# Nanobody replacements at an acylphosphatase interface

The target is acylphosphatase (acyP) from Lacticaseibacillus paracasei.

Target sequence: MVKLAKQIVVRGRVQGVGFRWATKMIADNLDISGTIENRSDGSVFIQAAGEPLNLAKFVAKVKAGPNPYANVSTYEEQPLEDVPNFRGFQVTG

Starting nanobody, numbered sequentially along the chain: QVQLVESGGGVVQPGRSLRLSCAASGFTFSRKDMGWYRQAPGKQRELVASISDSGGYTVYADSVKGRFTISRDNSKNTMYLQMNSLKPEDTAVYYCAKNLFKPEPGYMDYWGQGTQVTVSS

Computed backbone of the complex, before any changes:
């Protein structure tokens, strides 16, 4: 079974609106592991790993805004070639 | 068990101020983004203001910007809403909420019982 991993940076109205916890709920439901944190520049940084179809669903929900209060104005991703051994999906900061 | 208890509502004249409090228990308050919502009769519940877990980022609805201030004291597990220059259109039941998820049935259990604010002459 092949897992893919990505690191993601989103900007917009993404801090102070429940973005990280709504995203964790989505990740847990899709069996996506990784981390999510607020950055000091106002962006949110995500590392996400999972089966390709589920990871694609996860990415689509993040881009659309994981709840009604978030607004993602920019989305950037890069593949992670080595898949880290994440324990579930954790809000780290 | 998660509990959210709002207080501080009342009946006031336009132009006056109220301060709402939300006392939280049953979860790690300091790790959650929090928000205040309101619902006027016959209207949908709307987000009024939200605040990050640290308090460093806040968002306000356009209708309250400049008049309302959200804050939190993580040492007391309490969130606040300072409401200045109140208008009749601010009349609503005000709710605090944990985890600003989709406002769908089944997520209402993470909302408090509400506190009534009535602004009338």
């Amino acid at each position: 079974m092949v897992k893919l991993a990505k690191q993601i940076v989103v900007r917009g109205r993404v801090q102070g609106v429940g973005f990280r916890w709504a995203t964790k709920m989505i990740a847990d439901n899709l069996d996506i592991s990784g981390t999510i944190e607020n950055r000091s520049d106002g962006s949110v940084f995500i590392q996400a790993a999972g089966e390709p179809l589920n990871l694609a669903k996860f990415v689509a929900k993040v881009k659309a805004g994981p709840n009604p209060y978030a607004n993602v104005s920019t989305y950037e991703e890069q593949p992670l070639e080595d898949v880290p051994n994440f324990r579930g999906f954790q809000v780290t900061g | 068990q998660v509990q959210l208890v709002e207080s501080g509502g009342g009946v006031v004249q336009p132009g006056r101020s109220l301060r709402l409090s939300c006392a939280a228990s049953g979860f790690t308050f300091s790790r959650k983004d929090m928000g205040w919502y309101r619902q006027a009769p016959g209207k949908q519940r709307e987000l009024v203001a939200s605040i990050s877990d640290s308090g460093g980022y806040t968002v306000y609805a356009d209708s309250v910007k400049g008049r309302f201030t959200i804050s939190r004291d993580n040492s007391k597990n309490t969130m606040y809403l300072q409401m200045n220059s109140l208008k009749p259109e601010d009349t609503a039941v005000y709710y605090c909420a944990k985890n600003l998820f989709k406002p769908e049935p089944g997520y209402m259990d993470y909302w408090g019982q509400g506190t009534q604010v009535t602004v009338s002459s």

Every structure and outcome here is computed by a model, and nothing is measured in the laboratory.

## Binder CDR3 at positions 99 and 100

Trial 1 introduces p.Leu100Tyr into the starting design, the first parent. Binder Leu100 lies against target Val17, Gly18 and Tyr69, and its backbone hydrogen-bonds to target Asn67. Computed binding goes down sharply. The model can no longer place the binder reliably, so the new contacts are uncertain. A bulky ring with a polar tip may fit poorly in the space that leucine fills.

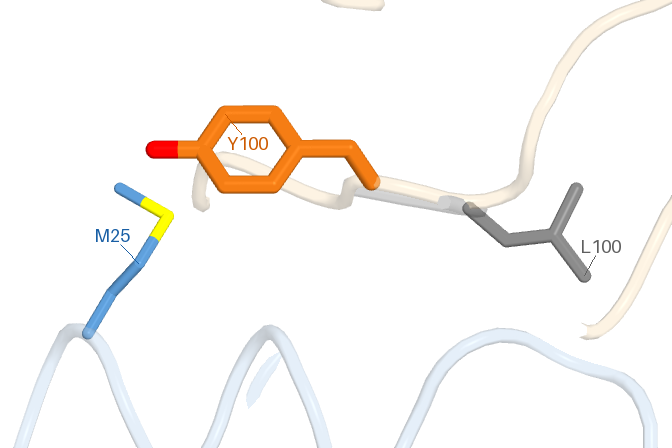
Binder p.Leu100Tyr with target Met25, the parent overlaid on the new pose, showing the old side chain in gray, the new one in orange and the target in blue. These views use one predicted model apiece and draw its polar contacts as dashes; a bond that most other predictions lack is treated as absent in the text.

Trial 2 makes p.Asn99Phe, where the binder's asparagine only grazes target Trp21. The variant ranks about level with the parent and is not retained. Phe99 settles against target Val17, Gly18 and Tyr69, and its CDR3 neighbours gain contacts with target Met25 and Tyr69. However, binder Tyr37 loses target Tyr69 and binder Val59 loses target Val17, so gains and losses plausibly cancel.

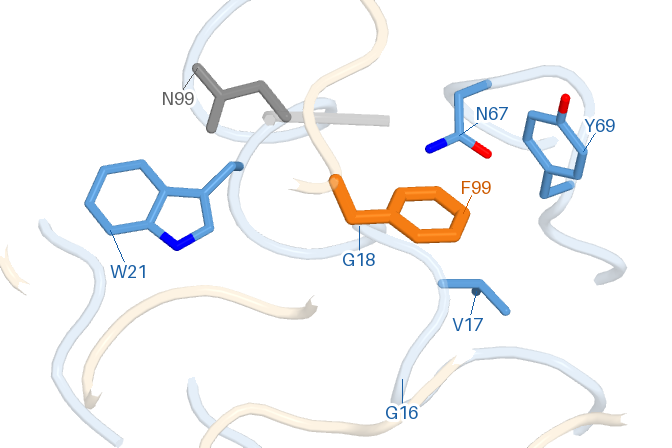
Binder p.Asn99Phe with target Gly16, Val17, Gly18, Trp21, Asn67 and Tyr69.

Trial 3 tests p.Leu100Phe, again replacing the leucine that rests on target Val17, Gly18 and Tyr69. It ranks worse than the parent, and its bound position is uncertain. Since phenylalanine lacks tyrosine's hydroxyl, the two results suggest that the size or shape of the ring is itself a difficulty.

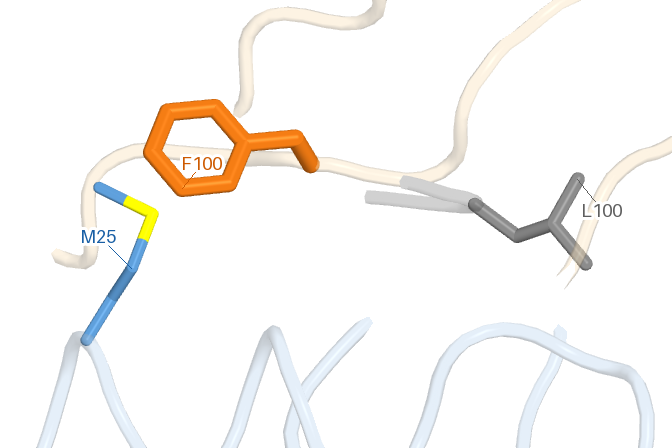
Binder p.Leu100Phe with target Met25, the parent overlaid on the new pose.

Trial 4 applies p.Asn99Asp to the binder residue that brushes target Trp21. Computed binding goes up slightly, and this variant becomes the parent. Asp99 now rests more fully against Trp21. Aspartate keeps nearly the shape of asparagine while adding a negative charge. The closer packing may account for the small gain, although the contacts reveal no role for the charge.

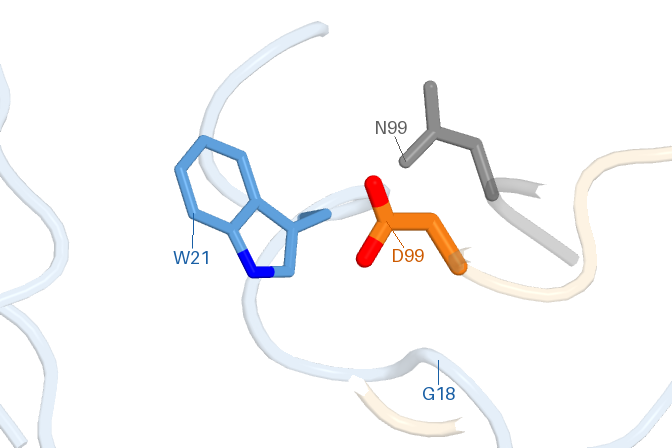
Binder p.Asn99Asp with target Gly18 and Trp21.

## Binder loops around target residues 16 to 21

Trial 5 combines p.Asp33Gln and p.Ser50Asp. In the parent, binder Asp33 hydrogen-bonds to the backbone of target Gly16, Val17 and Gly18, touches both glycines and forms a salt bridge with target Arg20. Binder Ser50 also hydrogen-bonds to the Gly16 backbone. By the model, the variant is far less likely to bind, and no dependable complex emerges. Glutamine removes the charge that pairs with Arg20, while aspartate at 50 may crowd the target loop. Either could be responsible.

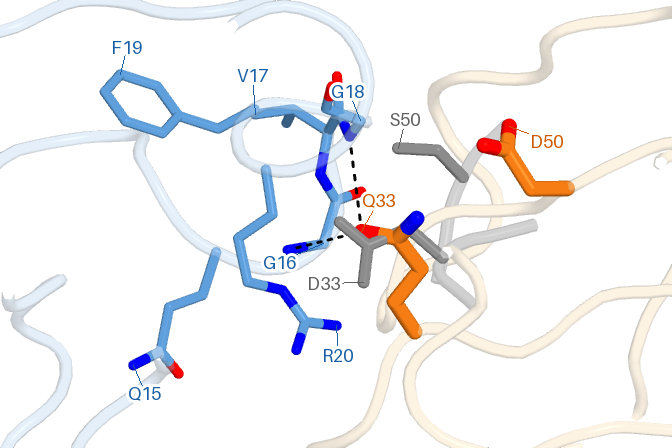
Binder p.Asp33Gln and p.Ser50Asp with target residues Gln15 through Arg20.

Trial 6 pairs p.Lys32Tyr with p.Lys102Thr. Binder Lys32 leans on target Trp21, whereas binder Lys102 has no consistent partner. The pair is predicted to be helpful, and both replacements join Asp99 in the parent. Tyr32 still contacts Trp21, and Thr102 makes no lasting contact at this stage. An aromatic ring may offer tryptophan a broader, firmer surface than a flexible lysine does, but this trial cannot assign the gain to either replacement.

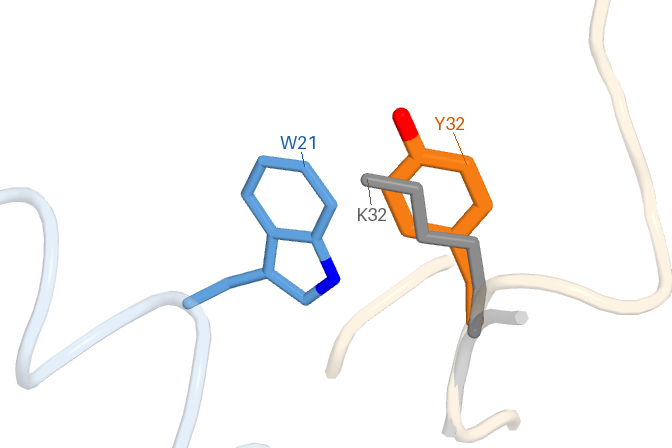
Binder p.Lys32Tyr with target Trp21.

Trial 7 makes p.Leu100Asp together with p.Thr102Lys. Binder Leu100 currently touches target Val17 and Tyr69, and binder Thr102 lacks a regular partner. This variant ranks far worse. Asp100 holds no stable contact, and binder Tyr37 loses its hydrogen bond to target Tyr69. New contacts form without compensating: binder Lys102 with target Met25, binder Ser52 with target Gln15, and binder Asp53 with target Arg20 and Asn38. A carboxylate facing a hydrophobic patch is a plausible cause, although the return to lysine may contribute.

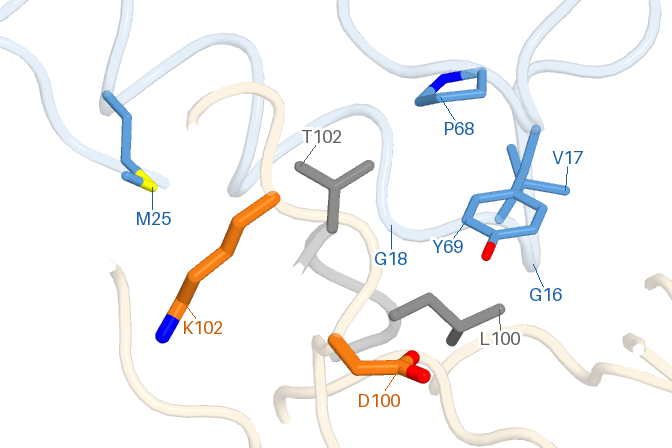
Binder p.Leu100Asp and p.Thr102Lys with target Gly16, Val17, Gly18, Met25, Pro68 and Tyr69.

## Binder CDR1 and CDR2 at target Arg13 and Arg20

Trial 8 introduces p.Val59Ser in CDR2, where the valine sits against target Arg13 and Val17. Computed binding goes down. Ser59 only skims Arg13, and binder Asp33 loses its hydrogen bond to target Gly16, although binder Leu100 and Phe101 gain contacts with target Asn67. Serine is probably too short to cover the surface that valine reaches.

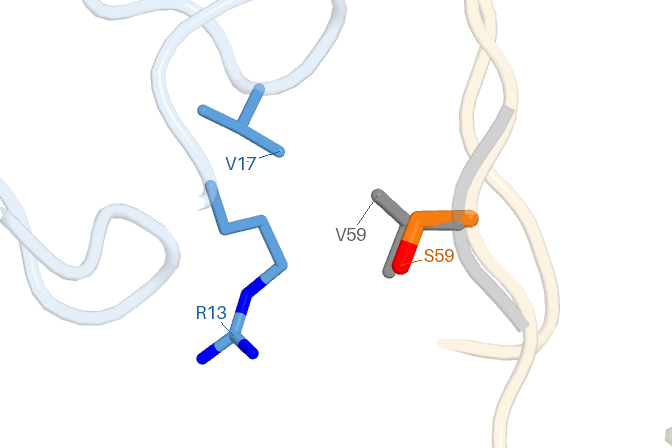
Binder p.Val59Ser with target Arg13 and Val17.

Trial 9 tests p.Asp53Tyr. Like Asp33, binder Asp53 forms a salt bridge with target Arg20. The replacement is predicted to be very harmful, and the model finds no convincing arrangement of the two proteins. Loss of the charge pair is a likely reason, though the added bulk may also matter.

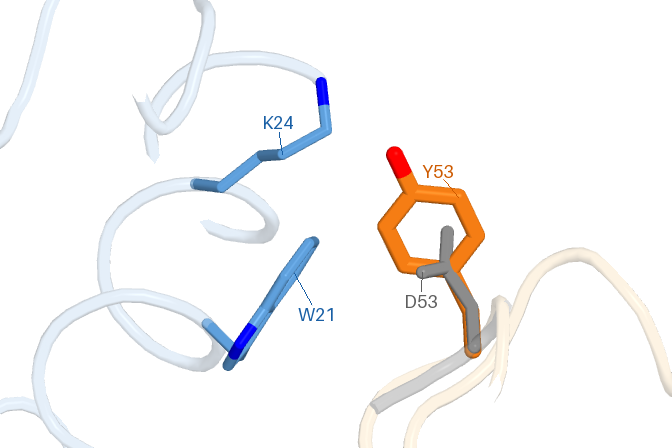
Binder p.Asp53Tyr with target Trp21 and Lys24, the parent overlaid on the new pose.

Trial 10 makes p.Asp33Ser, changing the binder residue that engages both target Arg20 and the backbone from Gly16 to Gly18. Computed binding drops steeply, leaving no trustworthy contacts to inspect. Serine can hydrogen-bond, but it is shorter and uncharged, so it probably cannot serve the loop and the arginine together. Altering this position alone is thus enough for a large predicted loss.

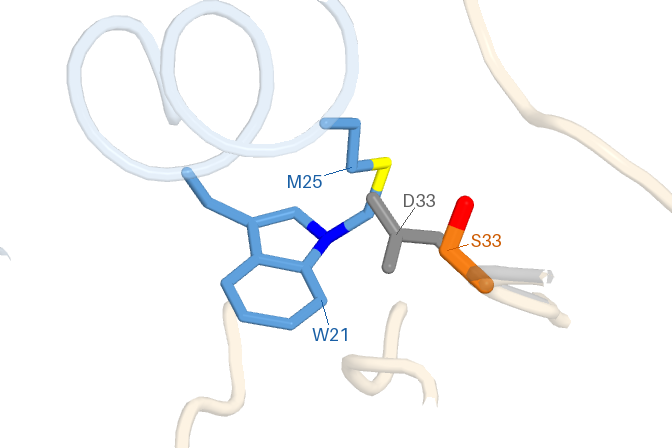
Binder p.Asp33Ser with target Trp21 and Met25, the parent overlaid on the new pose.

Trial 11 applies p.Val59Gln to the binder valine that contacts target Arg13 and Val17. The variant ranks far better and becomes the parent. Gln59 keeps both contacts. In CDR3, binder Glu104 and the backbone of Pro105 gain hydrogen bonds to target Asn29, while in CDR1 Asp33 loses its bond to target Gly16. Glutamine has the reach that serine lacks, and its polar end may suit the surroundings of an arginine better than valine does. The unchanged local partners do not, however, explain the size of the gain.

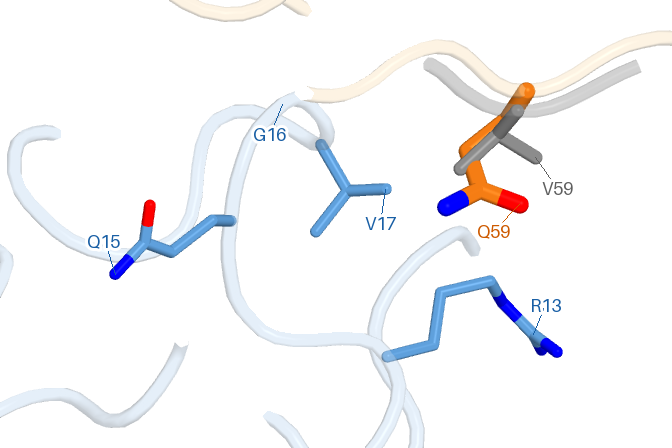
Binder p.Val59Gln with target Arg13, Gln15, Gly16 and Val17.

Trial 12 combines p.Asp33Met and p.Asp53Tyr. Both binder aspartates pair with target Arg20, and Asp33 also hydrogen-bonds to the backbone of target Val17 and Gly18. The model rates this variant far less likely to bind and cannot settle its placement. Removing both acidic partners of Arg20 is a reasonable explanation, consistent with the single replacements at these positions.

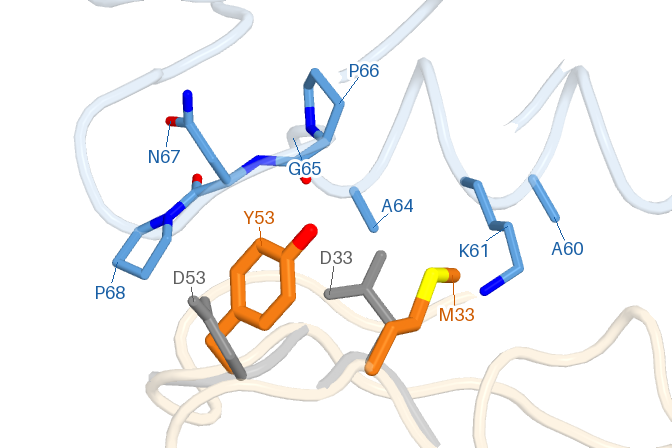
Binder p.Asp33Met and p.Asp53Tyr with target Ala60, Lys61 and Ala64 through Pro68, the parent overlaid on the new pose.

## Binder CDR3 at target Tyr69 and Asn29

Trial 13 introduces p.Phe101Glu, where the binder's ring lies on target Pro68 and Tyr69. It ranks slightly worse than the parent. Glu101 hydrogen-bonds to Tyr69 in place of that packing, while binder Thr102 and Tyr107 lose contact with target Ala22 and Met25, respectively. The new bond may partly offset the lost nonpolar surface.

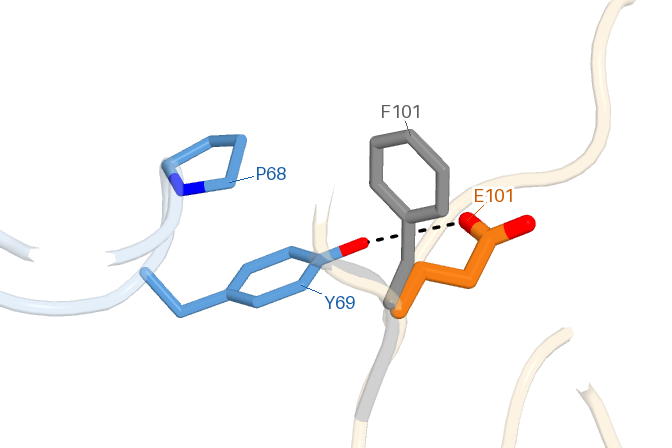
Binder p.Phe101Glu with target Pro68 and Tyr69.

Trial 14 makes p.Pro105Leu at a binder proline whose backbone hydrogen-bonds to target Asn29. The replacement is predicted to be harmful. Leu105 instead meets target Ala22, Met25 and Ile26, and binder Asp53, Phe101 and Thr102 also gain contacts. Yet binder Arg31 loses its hold on target Trp21, and binder Tyr37 no longer packs against target Tyr69. Proline restricts the backbone, so replacing it may let the loop shift at the expense of contacts elsewhere.

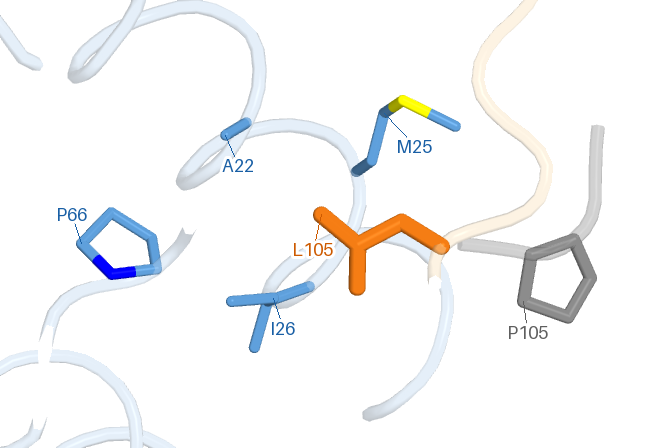
Binder p.Pro105Leu with target Ala22, Met25, Ile26 and Pro66, the parent overlaid on the new pose.

## The interface as a whole

The best design is the parent established in trial 11, carrying p.Lys32Tyr, p.Val59Gln, p.Asn99Asp and p.Lys102Thr. It ranks far better than the start, and its interface is modelled with confidence.

Final sequence: QVQLVESGGGVVQPGRSLRLSCAASGFTFSRYDMGWYRQAPGKQRELVASISDSGGYTQYADSVKGRFTISRDNSKNTMYLQMNSLKPEDTAVYYCAKDLFTPEPGYMDYWGQGTQVTVSS

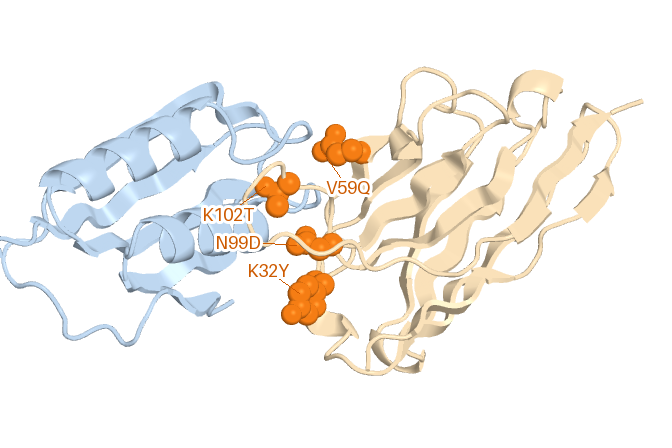
The final complex, with the target in pale blue, the binder in pale orange and the side chains that differ from the start as orange spheres.

The predictions favor aspartates at binder positions 33 and 53, both paired with target Arg20, with Asp33 also bonding to the backbone of target Val17 and Gly18. At binder position 100 they favor aliphatic leucine against target Val17 and Tyr69. At position 59 they favor a side chain long enough to meet target Arg13 and Val17, with glutamine ahead of valine and serine last.

Smaller preferences are for binder Asp99 beside target Trp21, and for phenylalanine over glutamate at binder position 101, against target Pro68 and Tyr69. Binder Tyr32 and Thr102 are supported only as a pair.

By the model, designs should avoid losing either acidic partner of Arg20, placing an aromatic ring or probably a charge at position 100, shortening residue 59, or exchanging Pro105 for leucine. Extra hydrophobic contacts bring no predicted benefit here when they displace existing ones.